Swapping residues in an antibody against an EfeO-type cupredoxin-like protein

Our target is the EfeO-type cupredoxin-like domain-containing protein from Azospirillum: MSAAASPTLAGDDPSFIIEFNDGTMSPQRLEVPADTRFELRLVNKGRTPAEFESLPLRKEKVLAPESESFMVIKGLDPGEYPFFDDFHPEAPPAVLVAK

Our starting antibody Fv, with heavy and light chains each numbered sequentially: VH: QVQLQQPGAELVKPGASVKLSCKASGYTSTDLYIHWVKQRPGHGLEWIGEIYLPKGDTNYNEKIQKKATLTADKSSSTAFMQLSSLTSEDSAVYYCARGRASSYFDVWGAGTTVTVSS VL: DILLTQSPAILSVSPGERVSFSCRASQSIDDNLHWYQQRTNGSPRLLIKYTSYSMSGIPSRFSGSGSGTDFTLSINSVESEDIANYYCQQSNDEQLTFGSGTKLEIK

Backbone model:
């Protein structure tokens, strides 16, 4: 039993969720493990397109309204990896924190 | 908001080298991908390569003869392209552009017109 | 490398007509296809990213469609300011390529 651990069904990788909703991103700070492969689920609950974009990760995923997708992130050095939604420039930028 | 500044023109002699600049302004960080695109008179657009300003990592077009060397000065948010061994076929407008993470170009400089003549 | 074929090289239409620009990729590029406008003596301007997502400030008469290998840029009612060259560009891999362009003329 791994009651304190993240779900492992996607090949035992930890999985984390980022939600987009017509100009909001949640959470604003997401802690992820450093030096560890993990899955990032992207969920657009809004009625407009959204986008996960991070230049330091060199990752971008466009999300149609009311859709979801995922990506696998290979082990990150410890640090902060900002991301933003280019379809909603009013949205506060968010950050992925690898520890 | 974000702007890319390029000098308007450069006149150079055959066989010489020239170093073109692309200064980014209006950014809140140096976390930028700068691409270079060549356009000869009456021709389409040709991608030359890219540089990631924070680390200086480069990626060049493998299908064309290498004429360009890309460098960056992250403290001044400036990318450079040096063109070497110039011939008349290098006479063109050279654009710099900001690439997003998936390498589409949403901000363009005005271009530098390079003329190679004796 | 991924070859992008644009046809025809020149489109000549009357004001108010609908026009379509074709871009065909030599292999599937999913939706990684972007469209640019370049007016005479101007820099390219990004119109549409990822096949169909219009950039802010682009007139609603412009739209994009397609997937895989066949892509279309459309202007549903051409205006004189639309006189320009139009280029497609793919970002499916690290070796970026542009199409050869289609020139729009207004009769």
């Amino acid at each position: 039993m791994s009651a304190a651990a993240s779900p492992t069904l996607a090949g035992d990788d930890p999985s984390f969720i980022i939600e987009f909703n017509d100009g909001t991103m949640s959470p604003q700070r997401l802690e992820v493990p450093a030096d560890t492969r993990f899955e990032l689920r992207l969920v657009n609950k809004g009625r407009t397109p959204a986008e996960f974009e991070s230049l330091p990760l060199r990752k971008e995923k466009v999300l149609a309204p009311e859709s979801e997708s995922f990506m696998v992130i290979k082990g990150l050095d410890p640090g902060e990896y900002p991301f933003f939604d280019d379809f909603h420039p009013e949205a506060p930028p968010a950050v992925l924190v690898a520890k | 908001q974000v702007q890319l500044q390029q000098p308007g023109a450069e006149l150079v002699k055959p066989g010489a080298s020239v170093k073109l600049s692309c200064k980014a302004s209006g950014y809140t960080s140096t976390d930028l991908y700068i691409h270079w695109v060549k356009q000869r008179p009456g021709h389409g657009l040709e991608w030359i390569g890219e540089i990631y300003l924070p680390k200086g990592d480069t990626n060049y077009n493998e299908k064309i003869q290498k004429k360009a060397t890309l460098t960056a000065d992250k403290s001044s948010s400036t990318a450079f392209m040096q063109l070497s061994s110039l011939t008349s076929e290098d006479s063109a407008v050279y654009y710099c552009a900001r690439g997003r993470a998936s390498s589409y170009f949403d901000v363009w400089g005005a271009g530098t017109t390079v003329t190679v003549s004796s | 490398d991924i070859l992008l074929t644009q046809s025809p090289a020149i489109l000549s239409v009357s004001p108010g007509e609908r026009v379509s620009f074709s871009c065909r990729a030599s292999q599937s590029i999913d939706d990684n296809l972007h469209w640019y406008q370049q007016r005479t003596n101007g820099s390219p301007r990004l119109l549409i990213k990822y096949t169909s997502y219009s950039m802010s400030g682009i007139p609603s008469r412009f739209s994009g469609s397609g997937s895989g290998t066949d892509f279309t840029l459309s202007i549903n009612s051409v205006e004189s300011e639309d006189i320009a060259n139009y280029y497609c560009q793919q970002s499916n891999d690290e070796q970026l390529t542009f199409g050869s362009g289609t020139k729009l003329e207004i009769k």

Every structure here is predicted, and every verdict on binding is computed from those structures rather than measured.

We begin with heavy Tyr104→Arg, and what happens to predicted binding is that it goes up. In CDR-H3, the tyrosine hydrogen-bonds to target Glu51 and Glu60. Arginine makes salt bridges with both, and reaches target Glu53 and Asp86 as well. A long, positive side chain seems well suited to this cluster of carboxylates. Elsewhere, target Arg58 gains a salt bridge with light Glu94 and loses a hydrogen bond with the backbone of heavy Ala101. This design becomes the running best.

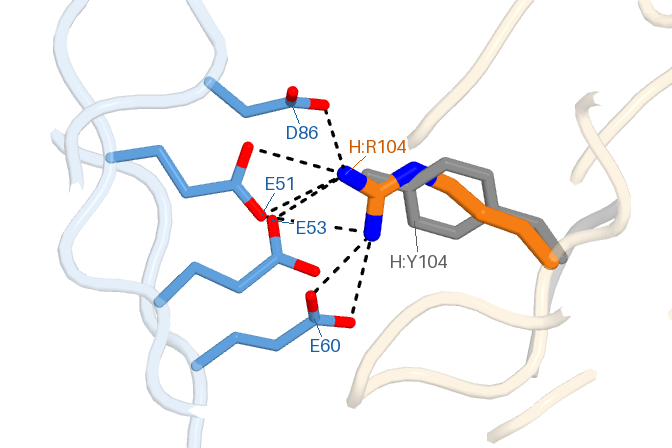
Heavy Tyr104→Arg, with the old side chain gray, the new one orange, and target Glu51, Glu53, Glu60 and Asp86 blue. Here and below, any dashes link polar atoms that lie close in one sampled model; only those that persist from model to model count as bonds in the text.

Once heavy Ser103→Ile + light Tyr50→Leu + light Tyr53→Phe are introduced, the modelled interaction weakens. In CDR-L2, light Tyr50 hydrogen-bonds to target Glu60 and rests against Val62, whereas leucine only grazes them. The phenylalanine stays against target Phe87, and the isoleucine hardly reaches target Arg58. The lost hydrogen bond may matter, but we cannot separate the swaps, and we keep none.

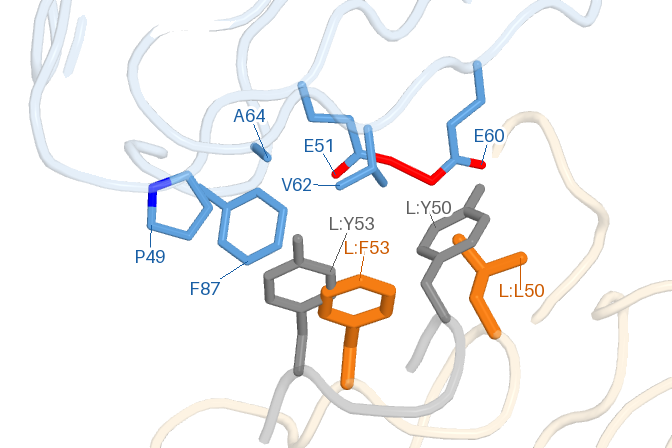
Light Tyr50→Leu + Tyr53→Phe, near target Pro49, Glu60, Val62 and Phe87.

Next is heavy Arg104→Pro: a large predicted regression from the running best. The arginine's salt bridges to the target's acidic cluster give way to a complex that cannot be modelled with confidence. Proline has no charge and constrains the backbone, and either could be responsible. Arginine stays.

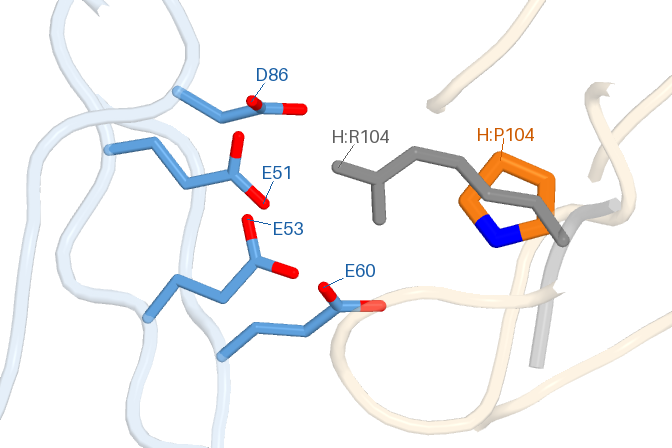
Heavy Arg104→Pro, with target Glu51, Glu53, Glu60 and Asp86.

With heavy Glu50→Gln, expected binding goes down sharply. This CDR-H2 glutamate forms a salt bridge with target Arg58, and with glutamine no reliable binding arrangement emerges. The side chains are nearly the same size, which suggests that the negative charge is what counts. We keep the glutamate.

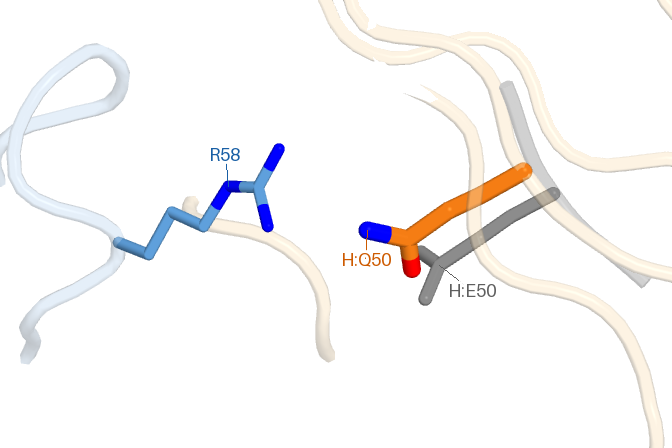
Heavy Glu50→Gln, beside target Arg58.

Once heavy Leu32→Met is introduced, the predicted interaction persists much as it was. Either side chain at this CDR-H1 position only brushes target Leu55, so exchanging one hydrophobic residue for another apparently has little to act on. We stay with leucine.

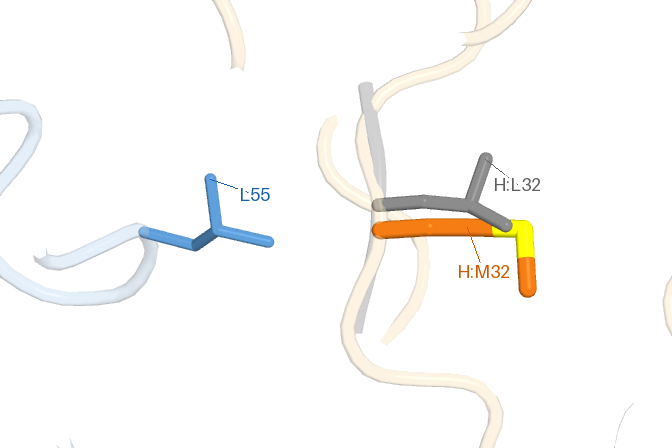
Heavy Leu32→Met, beside target Leu55.

Now light Lys49→Tyr: a computed regression from the running best. This framework lysine makes a salt bridge with target Asp86 and lies against Phe87. Tyrosine keeps only the Phe87 contact. The cost could come from the missing charge or from accommodating a bulky ring, and this step alone cannot tell us which. We drop the swap.

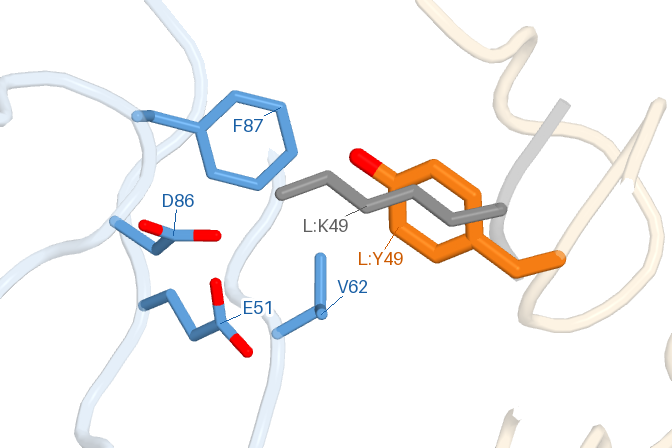
Light Lys49→Tyr, with target Glu51, Val62, Asp86 and Phe87.

What happens to predicted binding with light Lys49→Ile is that it more or less stays put. Isoleucine also gives up the salt bridge to target Asp86, and it scarcely meets Phe87. So that bridge looks dispensable, and the tyrosine's trouble is more plausibly its size or shape. With nothing gained, the running best retains lysine.

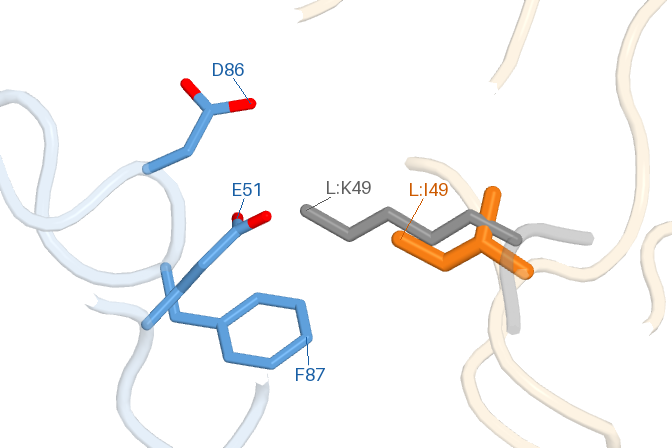
Light Lys49→Ile, with target Glu51, Asp86 and Phe87.

When we introduce heavy Tyr52→Phe + light Tyr50→Leu + light Tyr53→Ser, the computed interaction weakens. Heavy Tyr52, in CDR-H2, leans on target Leu55 and Pro56, while phenylalanine finds no lasting contact. Light Leu50 touches target Glu60 without the hydrogen bond, and the small light Ser53 no longer covers target Pro49 and Phe87. The thinner aromatic packing probably contributes, though no single swap can be blamed. All are set aside.

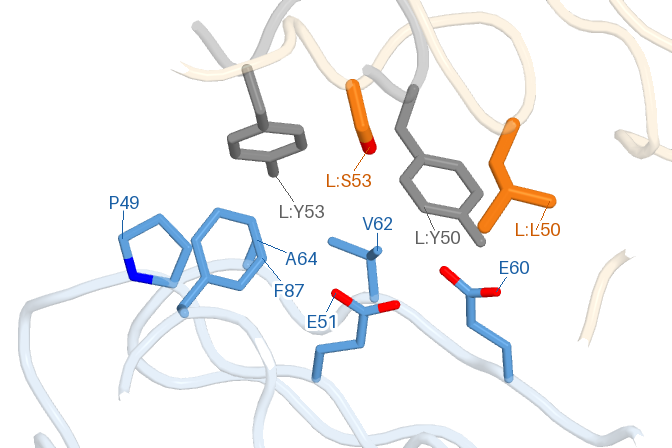
Light Tyr50→Leu + Tyr53→Ser, near target Pro49, Glu60, Val62 and Phe87.

Then comes heavy Ala101→Ser + light Tyr50→Asp + light Tyr53→Leu, predicted to fall behind the running best. In CDR-H3, the serine still hydrogen-bonds to target Glu53 but lacks the alanine's contact with Glu60. The aspartate puts a negative charge beside that same Glu60, where tyrosine offers a hydrogen bond, and the leucine loses hold of target Pro49 and Phe87. The antibody shifts, and heavy Arg104 loses its bridges to target Glu51 and Asp86. Repulsion is one plausible cause. We carry nothing forward.

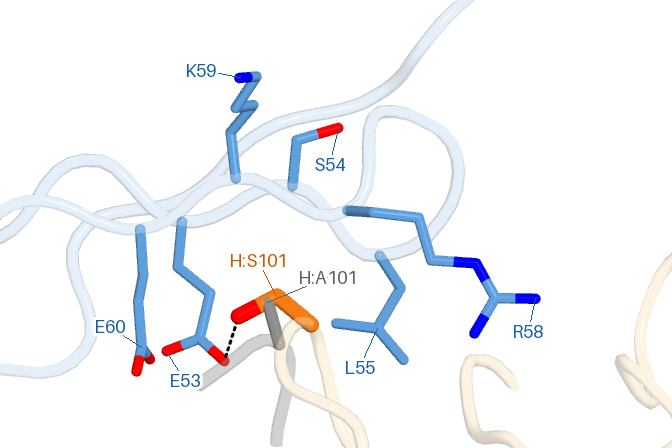
Heavy Ala101→Ser, among target Glu53, Leu55, Arg58 and Glu60.

With heavy Ser102→Arg, modelled binding goes up. This CDR-H3 serine only skims target Glu60, and the arginine only skims Arg58 and Glu60, so the direct contacts do not explain the gain. The effect may be indirect: the backbone of heavy Ala101 regains its hydrogen bond with target Arg58, while light Glu94 loses its bridge to that residue. This is our new running best.

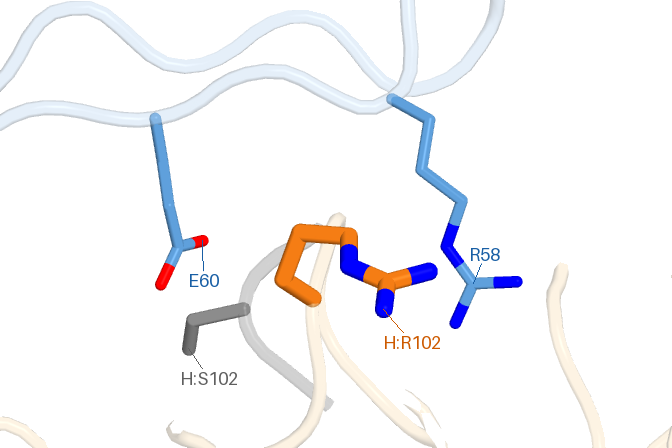
Heavy Ser102→Arg, near target Arg58 and Glu60.

Once heavy Ala101→Leu is in place, the predicted interaction weakens greatly. Alanine sits against target Glu53 and Arg58 and hydrogen-bonds to both through its backbone. With leucine there is no trustworthy model of the complex. A backbone held that close to the target probably leaves no room for a large branched side chain, so alanine stays.

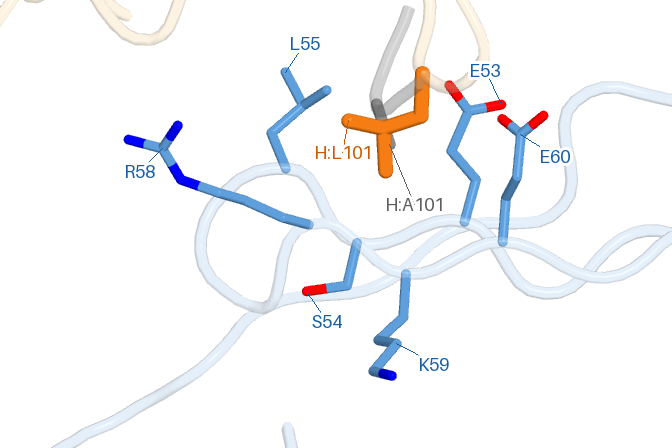
Heavy Ala101→Leu, among target Glu53, Leu55, Arg58 and Glu60.

Our next step is heavy Ala101→Glu: a steep computed regression from the running best. The alanine's close fit again gives way to an uncertain placement. Glutamate adds bulk and would bring negative charge near target Glu53 and Glu60, although the leucine result suggests that bulk alone may be enough. We discard it.

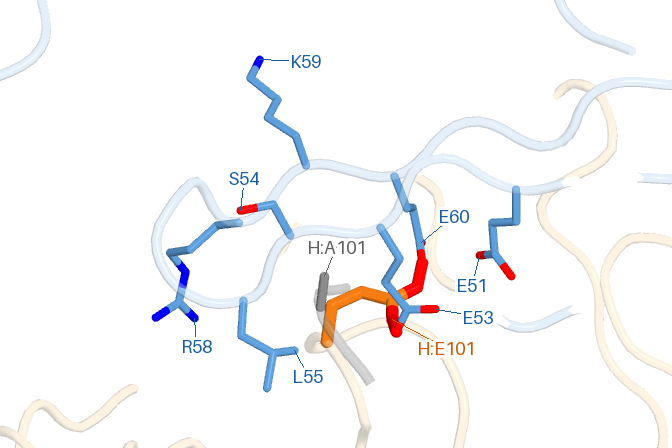
Heavy Ala101→Glu, among target Glu51, Glu53, Arg58 and Glu60.

What happens with heavy Asp57→Thr + light Thr51→Val + light Glu94→Met is that expected binding goes up. Light Glu94, in CDR-L3, has no stable partner by now, whereas methionine settles against target Arg58. Heavy Ala101 also picks up target Lys59. The other swapped positions, in CDR-H2 and CDR-L2, make no consistent contact before or after. The new packing may help, but the credit belongs to the group, which joins the running best.

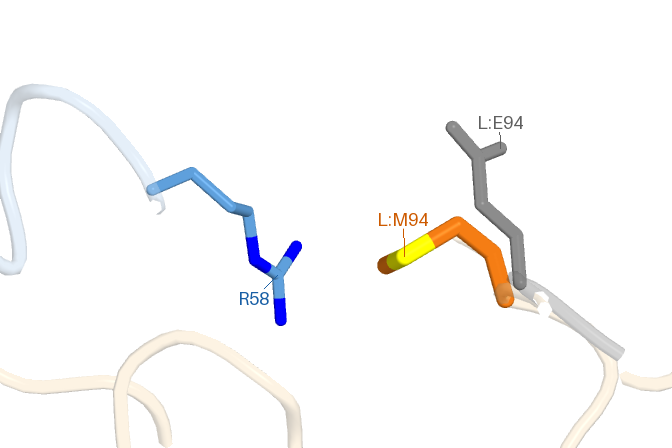
Light Glu94→Met, beside target Arg58.

Once heavy Gly56→Glu + heavy Ser103→Gly + light Ser91→Thr are introduced, the modelled interaction strengthens. The new residues sit in CDR-H2, CDR-H3 and CDR-L3, and none holds on to the target. In fact, target Arg58 loses its hydrogen bond with heavy Ser103 and its packing with light Met94, though its backbone gains a hydrogen bond from heavy Arg102. Perhaps CDR-H3 settles differently, but the contacts give no clear explanation. We carry the whole set forward.

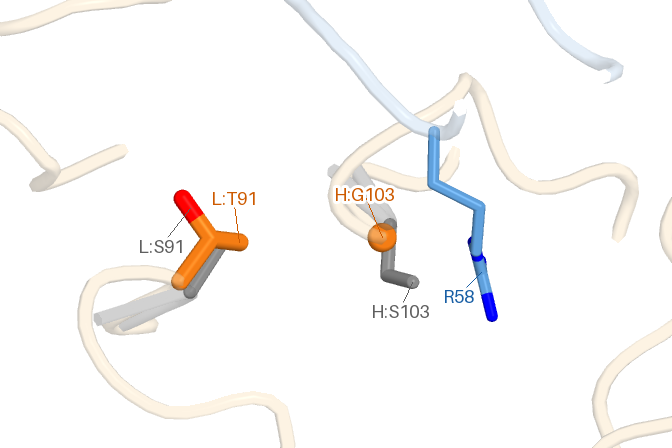
Heavy Ser103→Gly + light Ser91→Thr, near target Arg58.

Now heavy Thr28→Lys + light Ser52→Lys + light Gln95→Pro: essentially no predicted change from the running best. These positions, in CDR-H1, CDR-L2 and CDR-L3, have no regular target contact in either version, and heavy Arg102 loses its bond to the backbone of target Arg58. Extra positive charge seems to offer little without a partner in reach. We leave these swaps out.

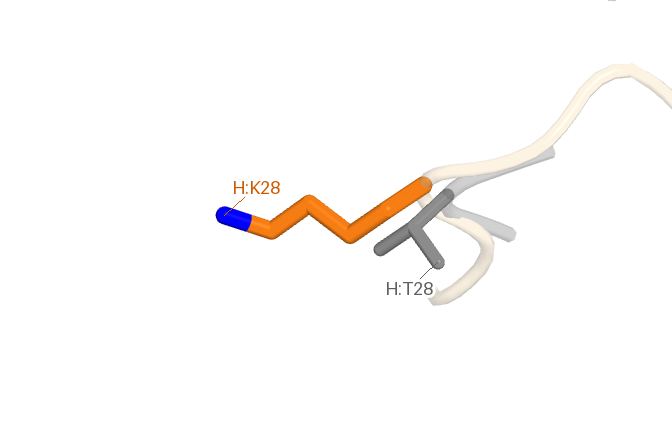
Heavy Thr28→Lys, with no target residue close enough to draw.

With light Tyr53→Arg, computed binding goes down a long way. The tyrosine spreads across target Pro49, Val62 and Phe87, while arginine keeps only Phe87. Heavy Arg100 also loses its packing against target Glu53. A flexible, charged side chain is probably a poor substitute for a ring on this hydrophobic patch, and we keep the tyrosine.

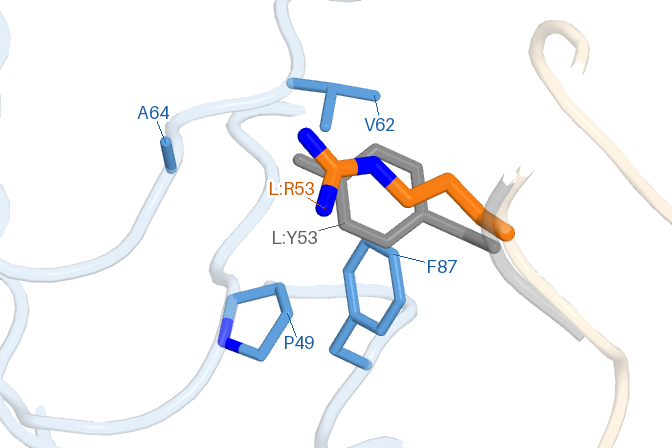
Light Tyr53→Arg, with target Pro49, Val62, Ala64 and Phe87.

Once heavy Tyr33→Lys + heavy Arg102→His + light Tyr53→Phe go in, the predicted interaction weakens severely. Heavy Tyr33, in CDR-H1, packs against target Leu55 and Arg58, hydrogen-bonding to Arg58 and to the Leu55 backbone. Lysine replaces all that with a positive charge beside the positive Arg58. The histidine still engages target Arg58 and Glu60, and the phenylalanine still covers the hydrophobic patch. Suspicion therefore falls on the lysine, although it is not tested alone. None of these swaps is kept.

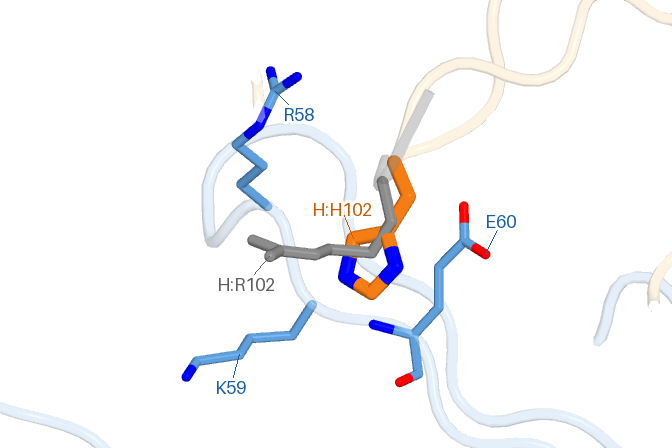
Heavy Arg102→His, near target Arg58, Lys59 and Glu60.

The best design overall thus carries heavy Gly56→Glu + Asp57→Thr + Ser102→Arg + Ser103→Gly + Tyr104→Arg and light Thr51→Val + Ser91→Thr + Glu94→Met. Its interface is confidently modelled, and it is predicted to bind far better than the starting antibody.

Here is its sequence: VH: QVQLQQPGAELVKPGASVKLSCKASGYTSTDLYIHWVKQRPGHGLEWIGEIYLPKETTNYNEKIQKKATLTADKSSSTAFMQLSSLTSEDSAVYYCARGRARGRFDVWGAGTTVTVSS VL: DILLTQSPAILSVSPGERVSFSCRASQSIDDNLHWYQQRTNGSPRLLIKYVSYSMSGIPSRFSGSGSGTDFTLSINSVESEDIANYYCQQTNDMQLTFGSGTKLEIK

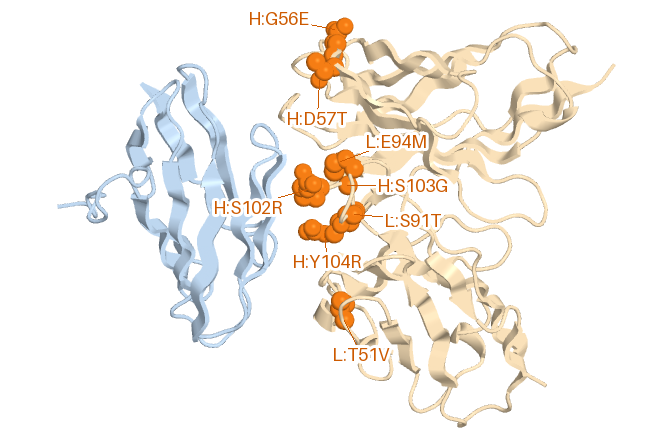
The whole final complex, with the target pale blue, the binder pale orange, and side chains that differ from the start as orange spheres.

So what does this target want? The predictions favor positive charge placed directly against its acidic cluster, with heavy Arg104 bridging target Glu51, Glu53, Glu60 and Asp86, and heavy Arg100 joining it at Glu53 and Asp86. Around target Arg58, they favor a carboxylate at heavy 50, a small alanine at heavy 101, arginine at heavy 102 and, probably, tyrosine at heavy 33. On the light chain, they favor an aromatic ring at 53 over target Pro49, Val62 and Phe87 and, judging only from combined swaps, a tyrosine at 50 to hydrogen-bond with target Glu60.

They argue against proline at heavy 104, bulk at heavy 101, a neutral amide at heavy 50, arginine at light 53, and tyrosine at light 49, where lysine or isoleucine will do. Less certainly, they also warn against negative charge beside target Glu60 and against lysine at heavy 33, where it faces target Arg58.